# Changing a nanobody's interface with a Frankia HIT domain protein

The target was a HIT domain-containing protein from an unclassified Frankia: MRRYAGSVAFTPLNPATRGHTLVVPNRHHEGIWDVDRSTWQGLMGVVHLVAGKLRQELRPDGINIIQSTGEAATQTMFHLHVHLVPRYAGDAMGPIWPTREVHRASP

The starting binder was a nanobody (VHH): QVQLVESGGGLVQPGGSLRLSCAASGFTFSSVAMSWVRQAPGEGFEWVSSILPLGVVFDGDSAKGRFTTSRDDAKNTLYLQMSNLQPEDTGVYYCATLDFSTPSGGFGSWGQGTQVTVSS

Here is the predicted structure of the unmutated complex.
Amino acid sequence: MRRYAGSVAFTPLNPATRGHTLVVPNRHHEGIWDVDRSTWQGLMGVVHLVAGKLRQELRPDGINIIQSTGEAATQTMFHLHVHLVPRYAGDAMGPIWPTREVHRASP
Amino acid sequence: QVQLVESGGGLVQPGGSLRLSCAASGFTFSSVAMSWVRQAPGEGFEWVSSILPLGVVFDGDSAKGRFTTSRDDAKNTLYLQMSNLQPEDTGVYYCATLDFSTPSGGFGSWGQGTQVTVSS
């Protein structure tokens, strides 16, 4: 875990993948609707920096950067936070988009 | 086994103060974000405050200006210093581990709670 200018980075209690990192601004905001532009810009700068460190240290196959606001977007903790989720082939997280079912053509 | 044990609740008059403690064991306390959550009789849970690793504190509206959240990582203990208590602060106060991961997360382990009653 580490302090950055205006934010803190740490590992969630139950990481989705190896290297899953949270970045949280130092002041309370519930989500994207409540944060001022300057704080958001600083937060994204830290996210970008941390993503670079994760790439160098862990060599993941990809990364998801996820911010969710509101229950419909599955927000369960009402503190503005950004997930950096390193991705690996076959990891436990699975796809983040719905998988379209492929239906057989009608006979 | 994760264990969280709250203490320090009681009966106070309006305007009074209490200090709640939460003794933690079974995990690396210093690496885990923690929260205080309360439940008034017949109501849902209300988030009071959270404290991240490295001591960054977020206060909910009810705590702002009146409650101070702190942690002592050497003693594995979370604190809530409450001042200027009012009858609407009456309820059971829980400490919980904070899990930002999946939508089924939010709060991980919970304590049994400590009762705070504010009345004339």

Residues are numbered sequentially along each chain, not by an antibody scheme. All structures and binding effects here were predicted by computation, not measured.

The site combined target strand residues, including Phe10, Leu22 and Val24, with loop residues such as Asn14, Met77 and His79. The binder's CDR2 lay against the target's N-terminus, Phe10, the Val24 to His28 stretch and His79. CDR3 reached target Phe10, Leu13, Asn14, Leu22, Met77 and His81. Each variant was built on and compared with the best design so far, called the template.

## CDR3 against target Phe10 and Leu22

The first variant combined D59S and F100N. Binder Asp59 had no stable target contact, whereas Phe100 nestled among target Phe10, Leu22, Met77 and His81. Applied to this binder, the pair was predicted to be detrimental to binding. No reliable bound structure emerged. A small polar amide probably suited this greasy patch poorly, although the changes were not separated.

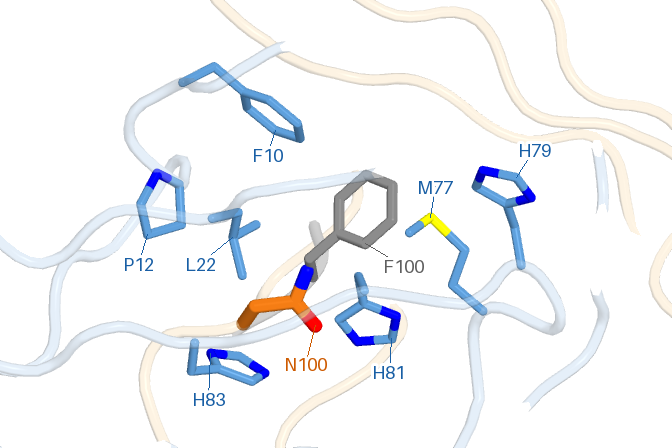
F100N near target Phe10, Leu22 and Met77, with the old side chain gray, the new one orange and target residues blue. Only one of the repeated predictions is pictured each time, with dashes for its possible hydrogen bonds; the description keeps to bonds found in a majority of the models.

Next came P53N with F100L. Binder Pro53, in CDR2, touched target Met1 and shared target Phe10 with the binder's Phe100. What the pair did, basically, was reduce predicted binding, and the binder's placement became uncertain. Leucine preserved hydrophobic character, so the cost may have come from losing the aromatic ring, the rigid proline or both.

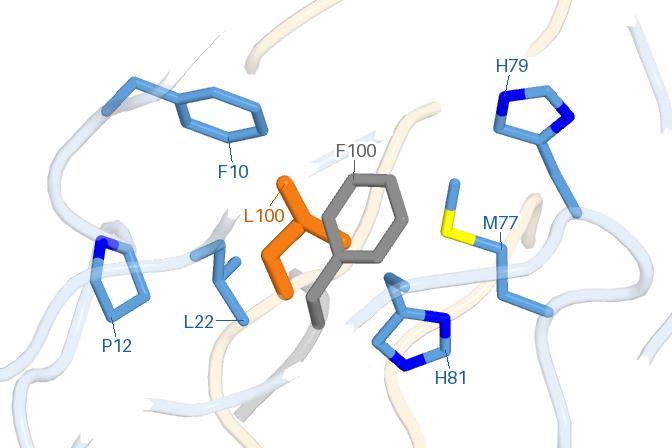
F100L with target Phe10, Leu22, Met77 and His81.

F100V altered only the ring that sat against target Phe10, Leu22, Met77 and His81. With this change, the computed affinity fell, and the complex could not be modeled with confidence. Hydrophobicity alone was apparently insufficient: valine was probably too short to span the patch.

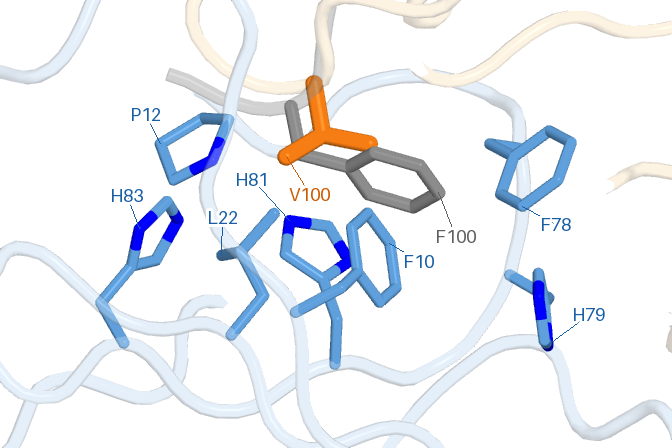
F100V beside target Phe10, Leu22 and His81.

## CDR2 and CDR3 along the target's strands

L54D replaced a CDR2 leucine that lay along target Met1, Arg2 and Arg3 and made a backbone hydrogen bond to Arg3. Modeling suggested that L54D loosened binding relative to the template. Its new contacts could not be assigned. Aspartate might seem a natural partner for arginines, but nonpolar packing along this segment may have mattered more than charge pairing.

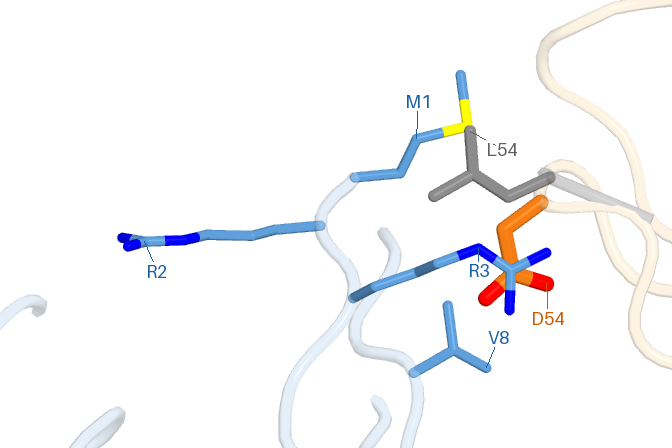
L54D overlaid on the template's pose, with target Met1, Arg2, Arg3 and Val8.

V56E and D59V followed, both in CDR2. Binder Val56 rested on target Asn26, while Asp59 had no lasting partner on the target. The binder bearing both changes underperformed the template in the predictions and had no dependable pose. Putting a charge at a packing position was one possible cause, and disturbing CDR2 through position 59 was another.

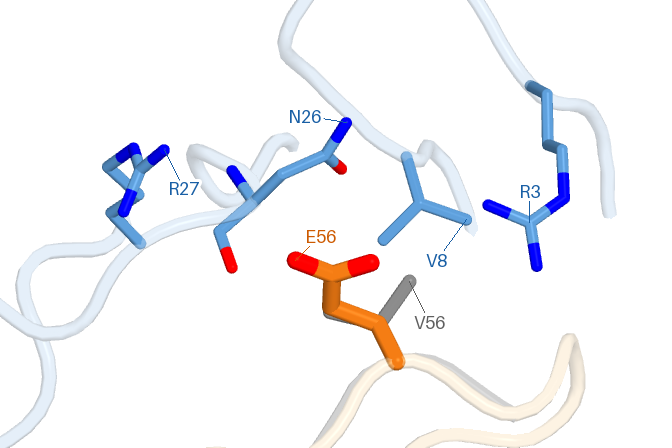
V56E overlaid on the template's pose, near target Arg3, Val8, Asn26 and Arg27.

Another variant paired D59Y, at that same unengaged position, with F100N, at the ring facing target Phe10, Leu22, Met77 and His81. In this binder, the combination was predicted to harm binding, and its bound arrangement remained unresolved. Asn100 fared poorly with either serine or tyrosine at binder position 59, which, together with F100V, pointed toward the missing ring.

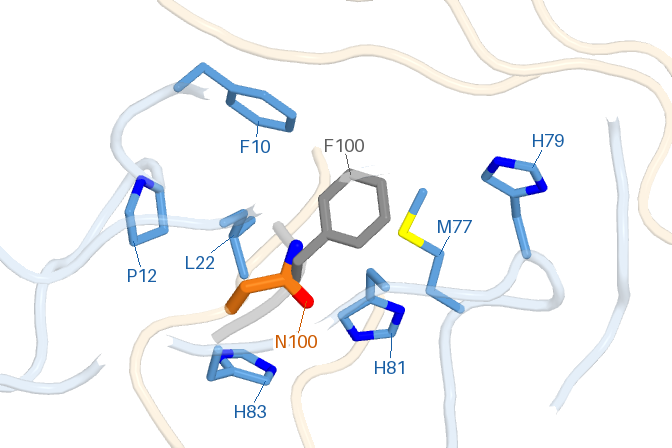
F100N amid target Phe10, Leu22, Met77 and His81.

L52E changed a CDR2 leucine seated on target Phe10 and Val24. Its effect was to reduce predicted binding sharply. No trustworthy complex was obtained, but a likely reason was the cost of stripping water from a carboxylate against nonpolar side chains. The starting design remained the template.

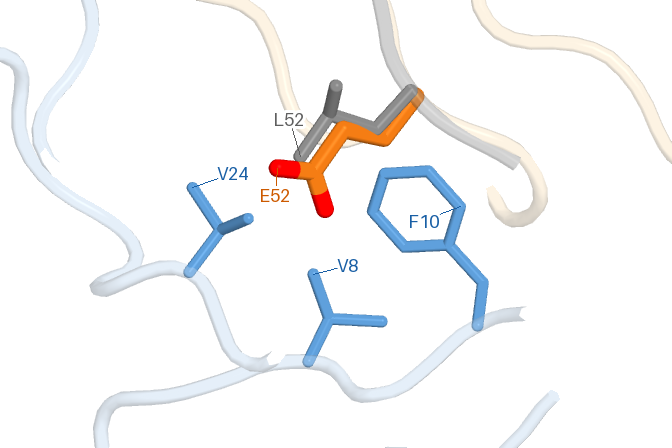
L52E overlaid on the template's pose, with target Val8, Phe10 and Val24.

## Around the target's Thr76 to His81 loop

S101Y and G105D both lay in CDR3. Binder Ser101 touched target Asn14 and hydrogen-bonded to its backbone, while Gly105 only grazed target Thr76. With these changes, predicted affinity stayed about where it was, and the template was kept.

Binder Tyr101 still touched target Asn14 but lacked the hydrogen bond. Binder Asp105 gained a backbone hydrogen bond to target Thr76 and a hydrogen bond to His81. Elsewhere, binder Ser50 lost its bond to target His79, and binder Phe58 left target Arg27. Gains and losses may have canceled.

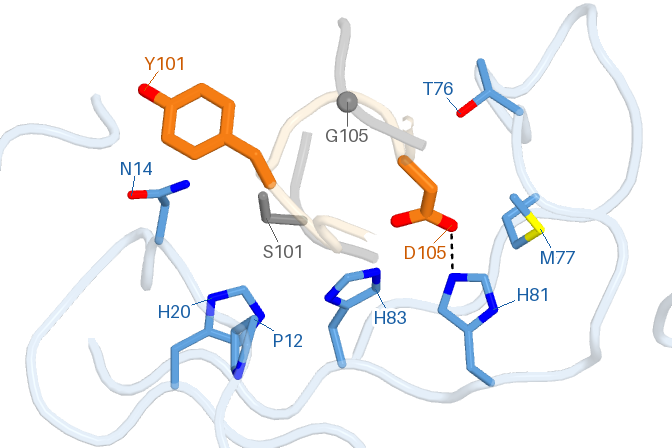
S101Y and G105D with target Asn14, Thr76 and His81.

F58L came with L98Y. Binder Phe58, in CDR2, spread across target Val24 to His28 and His79, while Leu98, in CDR3, met target Met77. The modeled complex suggested essentially no change in binding, so neither was adopted.

Binder Leu58 kept only target Asn26 and His79, and binder Tyr98 stayed on target Met77. Target His79 lost its packing with the binder's framework Trp47 and its hydrogen bond with binder Ser50. The larger tyrosine may have compensated, but the contacts did not establish this.

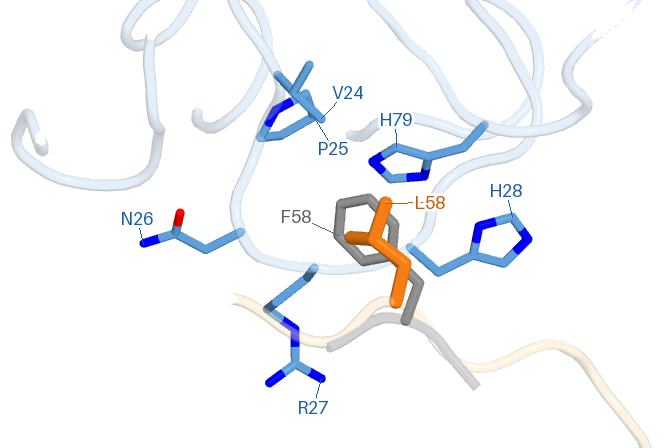
F58L facing target Val24 to His28 and His79.

S50R lengthened a CDR2 residue that touched and hydrogen-bonded to target His79. The binder bearing S50R far outperformed the template in predicted binding and became the new template. Arg50 kept these interactions and also reached target Met77. In this setting, its long side chain probably covered loop surface that serine could not.

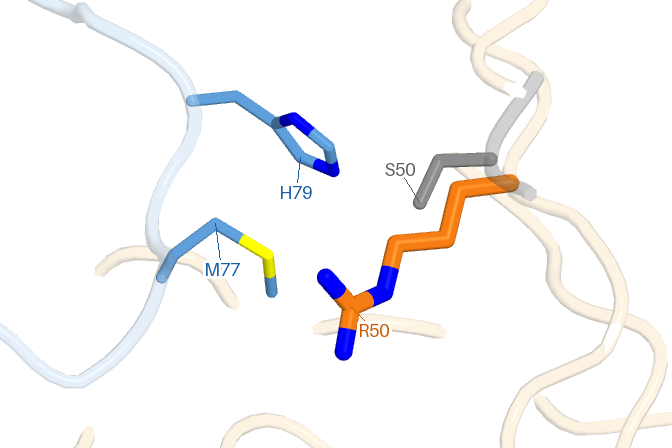
S50R next to target Met77 and His79.

L98R then replaced the CDR3 leucine resting on target Met77. Applied to the Arg50 template, it was predicted to be strongly detrimental and was dropped. The binder could not be placed reliably. A charged group probably suited this nonpolar contact poorly, and repulsion from binder Arg50, which touched the same methionine, may have added to the cost.

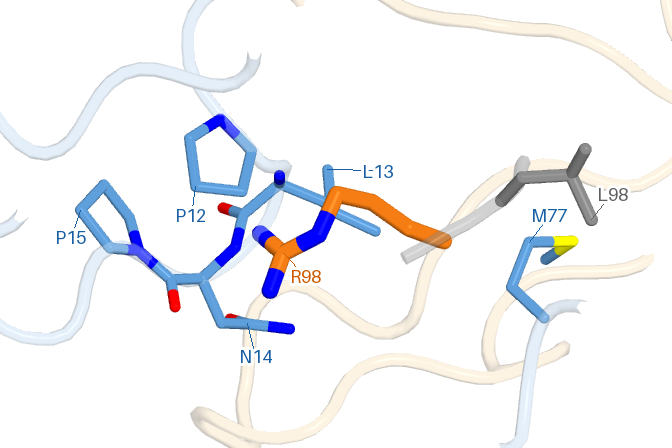
L98R overlaid on the template's pose, near target Leu13, Asn14 and Met77.

T102P and F107Y arrived together in CDR3. Binder Thr102 made a backbone hydrogen bond to target Thr76, and Phe107 had no consistent target contact. What the pair did was boost predicted binding, and both changes entered the template.

Binder Pro102 now leaned on target His20 and His83, while Tyr107 still lacked a steady partner. Binder Phe100 gained target His79, binder Ser101 hydrogen-bonded to the backbone of target Leu13, and binder Trp47 traded target His79 for His28. Packing was lost between binder Arg50 and target His79, and between binder Leu54 and target Val8. Proline may have stiffened CDR3 in a useful shape, but neither change was tested alone.

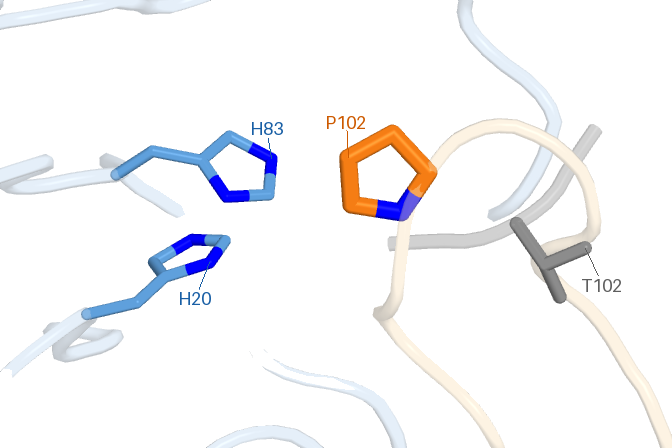
T102P with target His20 and His83.

## Between target Val24, His28 and Met77

F58M was combined with L98S. In this template, binder Phe58 covered target Asn26, Arg27, His28 and His79, and binder Leu98 still met target Met77. With the pair, computed affinity fell steeply.

Binder Met58 retained only target His28 and His79, and Ser98 merely brushed target Leu13 and Met77. Binder Leu52 also lost target Val8, and binder Phe100 lost target His79. Thinning the packing in both CDRs at once probably explained the size of the drop.

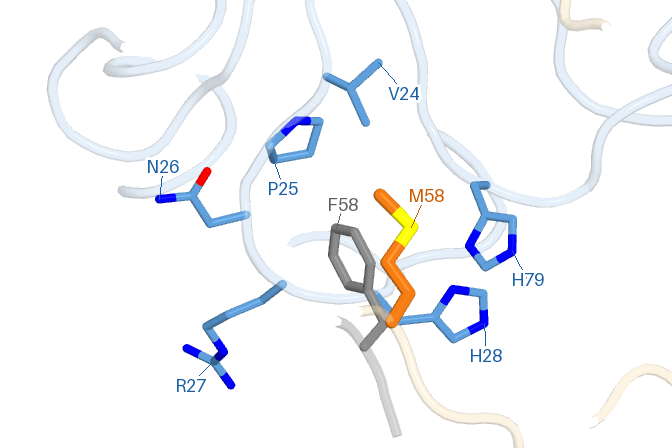
F58M alongside target Asn26, Arg27, His28 and His79.

The next variant joined S30G to F58I. Binder Ser30, in CDR1, scarcely reached target Met1, while Phe58 again spanned target Asn26 to His28 and His79. The modeled complex suggested looser binding than the template's.

Binder Gly30 remained marginal, and Ile58 held only target His28 and His79. That His79 also lost its hydrogen bond with binder Arg50 and its packing with binder Phe100. The reduced coverage at position 58 seemed the likelier cause, though extra flexibility from glycine could not be excluded.

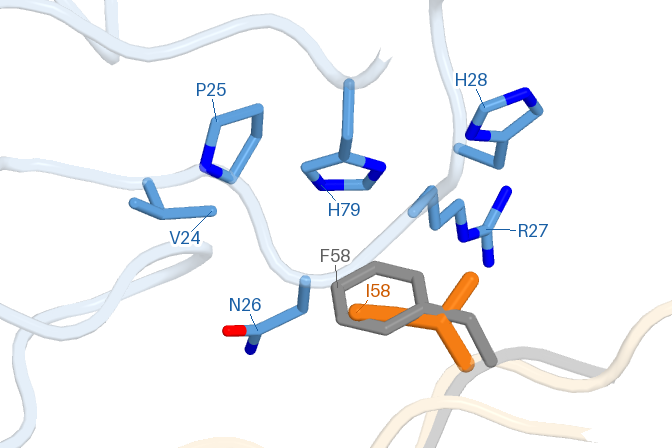
F58I near target Asn26, Arg27, His28 and His79.

R50S with L98I restored the original serine and exchanged leucine for its isomer. Binder Arg50 had been hydrogen-bonded to target His79, and both old residues touched target Met77. The binder bearing this pair outperformed the template in the predictions and replaced it.

Binder Ser50 both touched and hydrogen-bonded to target His79, and Ile98 kept target Met77. Binder Trp47, Leu54 and Phe58 regained target His79, Val8 and Val24, respectively, while binder Ser101 lost its bond to target Leu13. Since arginine had helped earlier, its value may have depended on the surrounding CDR3, or isoleucine may have outweighed its loss. The variant could not distinguish these explanations.

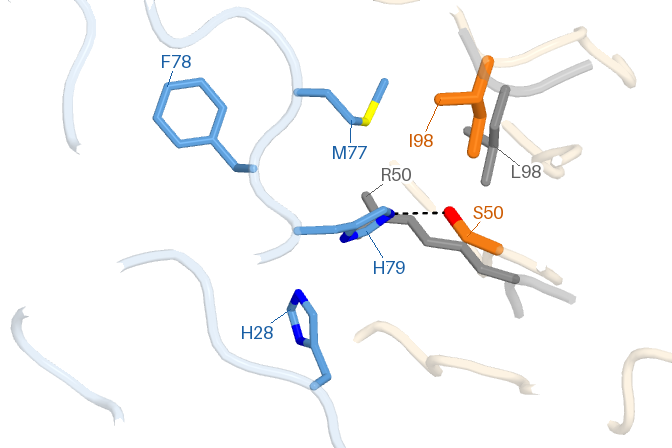
R50S and L98I with target His28, Met77 and His79.

L52V shortened the binder leucine bridging target Phe10 and Val24. Applied to this template, it was predicted to weaken binding and was not kept. Val52 touched target Phe10 but no longer Val24. Together with L52E, this suggested that the position needed reach as well as nonpolar character.

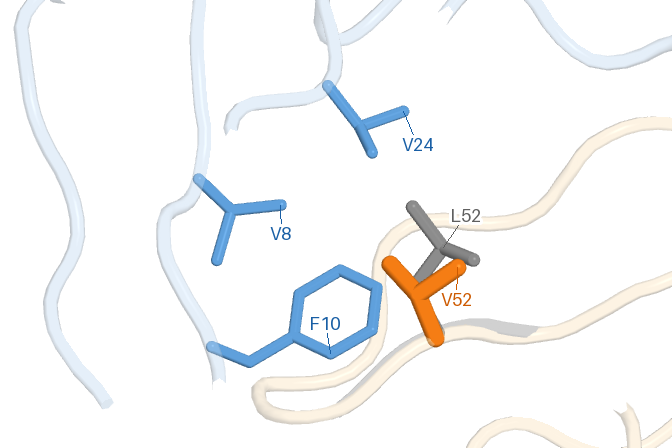
L52V beside target Val8, Phe10 and Val24.

## The whole interface

The best design carried L98I, T102P and F107Y and was predicted to bind far better than the start: QVQLVESGGGLVQPGGSLRLSCAASGFTFSSVAMSWVRQAPGEGFEWVSSILPLGVVFDGDSAKGRFTTSRDDAKNTLYLQMSNLQPEDTGVYYCATIDFSPPSGGYGSWGQGTQVTVSS

Its interface was modeled with confidence. In it, binder Tyr107 touched target Met77, and binder Gly106 made a backbone hydrogen bond to target Thr76.

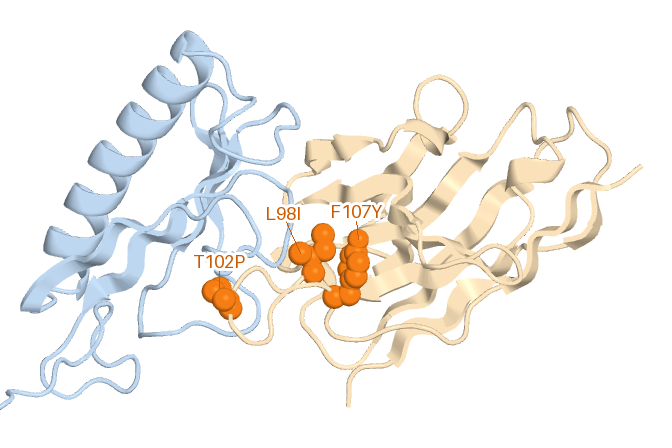
The final complex, with the target pale blue, the binder pale orange and side chains differing from the start as orange spheres.

The predictions favored broad nonpolar coverage of this target. That meant an aromatic ring at binder position 100 against target Phe10, Leu22 and Met77, leucine at 52 spanning target Phe10 and Val24, and leucine at 54 along the target's N-terminus. Phenylalanine gave the widest coverage at binder position 58, although leucine was tolerated alongside Tyr98. Binder position 98 appeared to need a sizable uncharged side chain against target Met77.

The favored binder combinations were Pro102 with Tyr107 and, on that background, Ile98 with Ser50. Either serine or arginine at binder position 50 could hydrogen-bond to target His79, while binder Asp99 and Ser101 supplied polar contacts to target Asn14. The predictions argued against acidic residues at binder positions 52 and 54, arginine at 98, shorter side chains at 52 or 100, and trimming 58 and 98 together.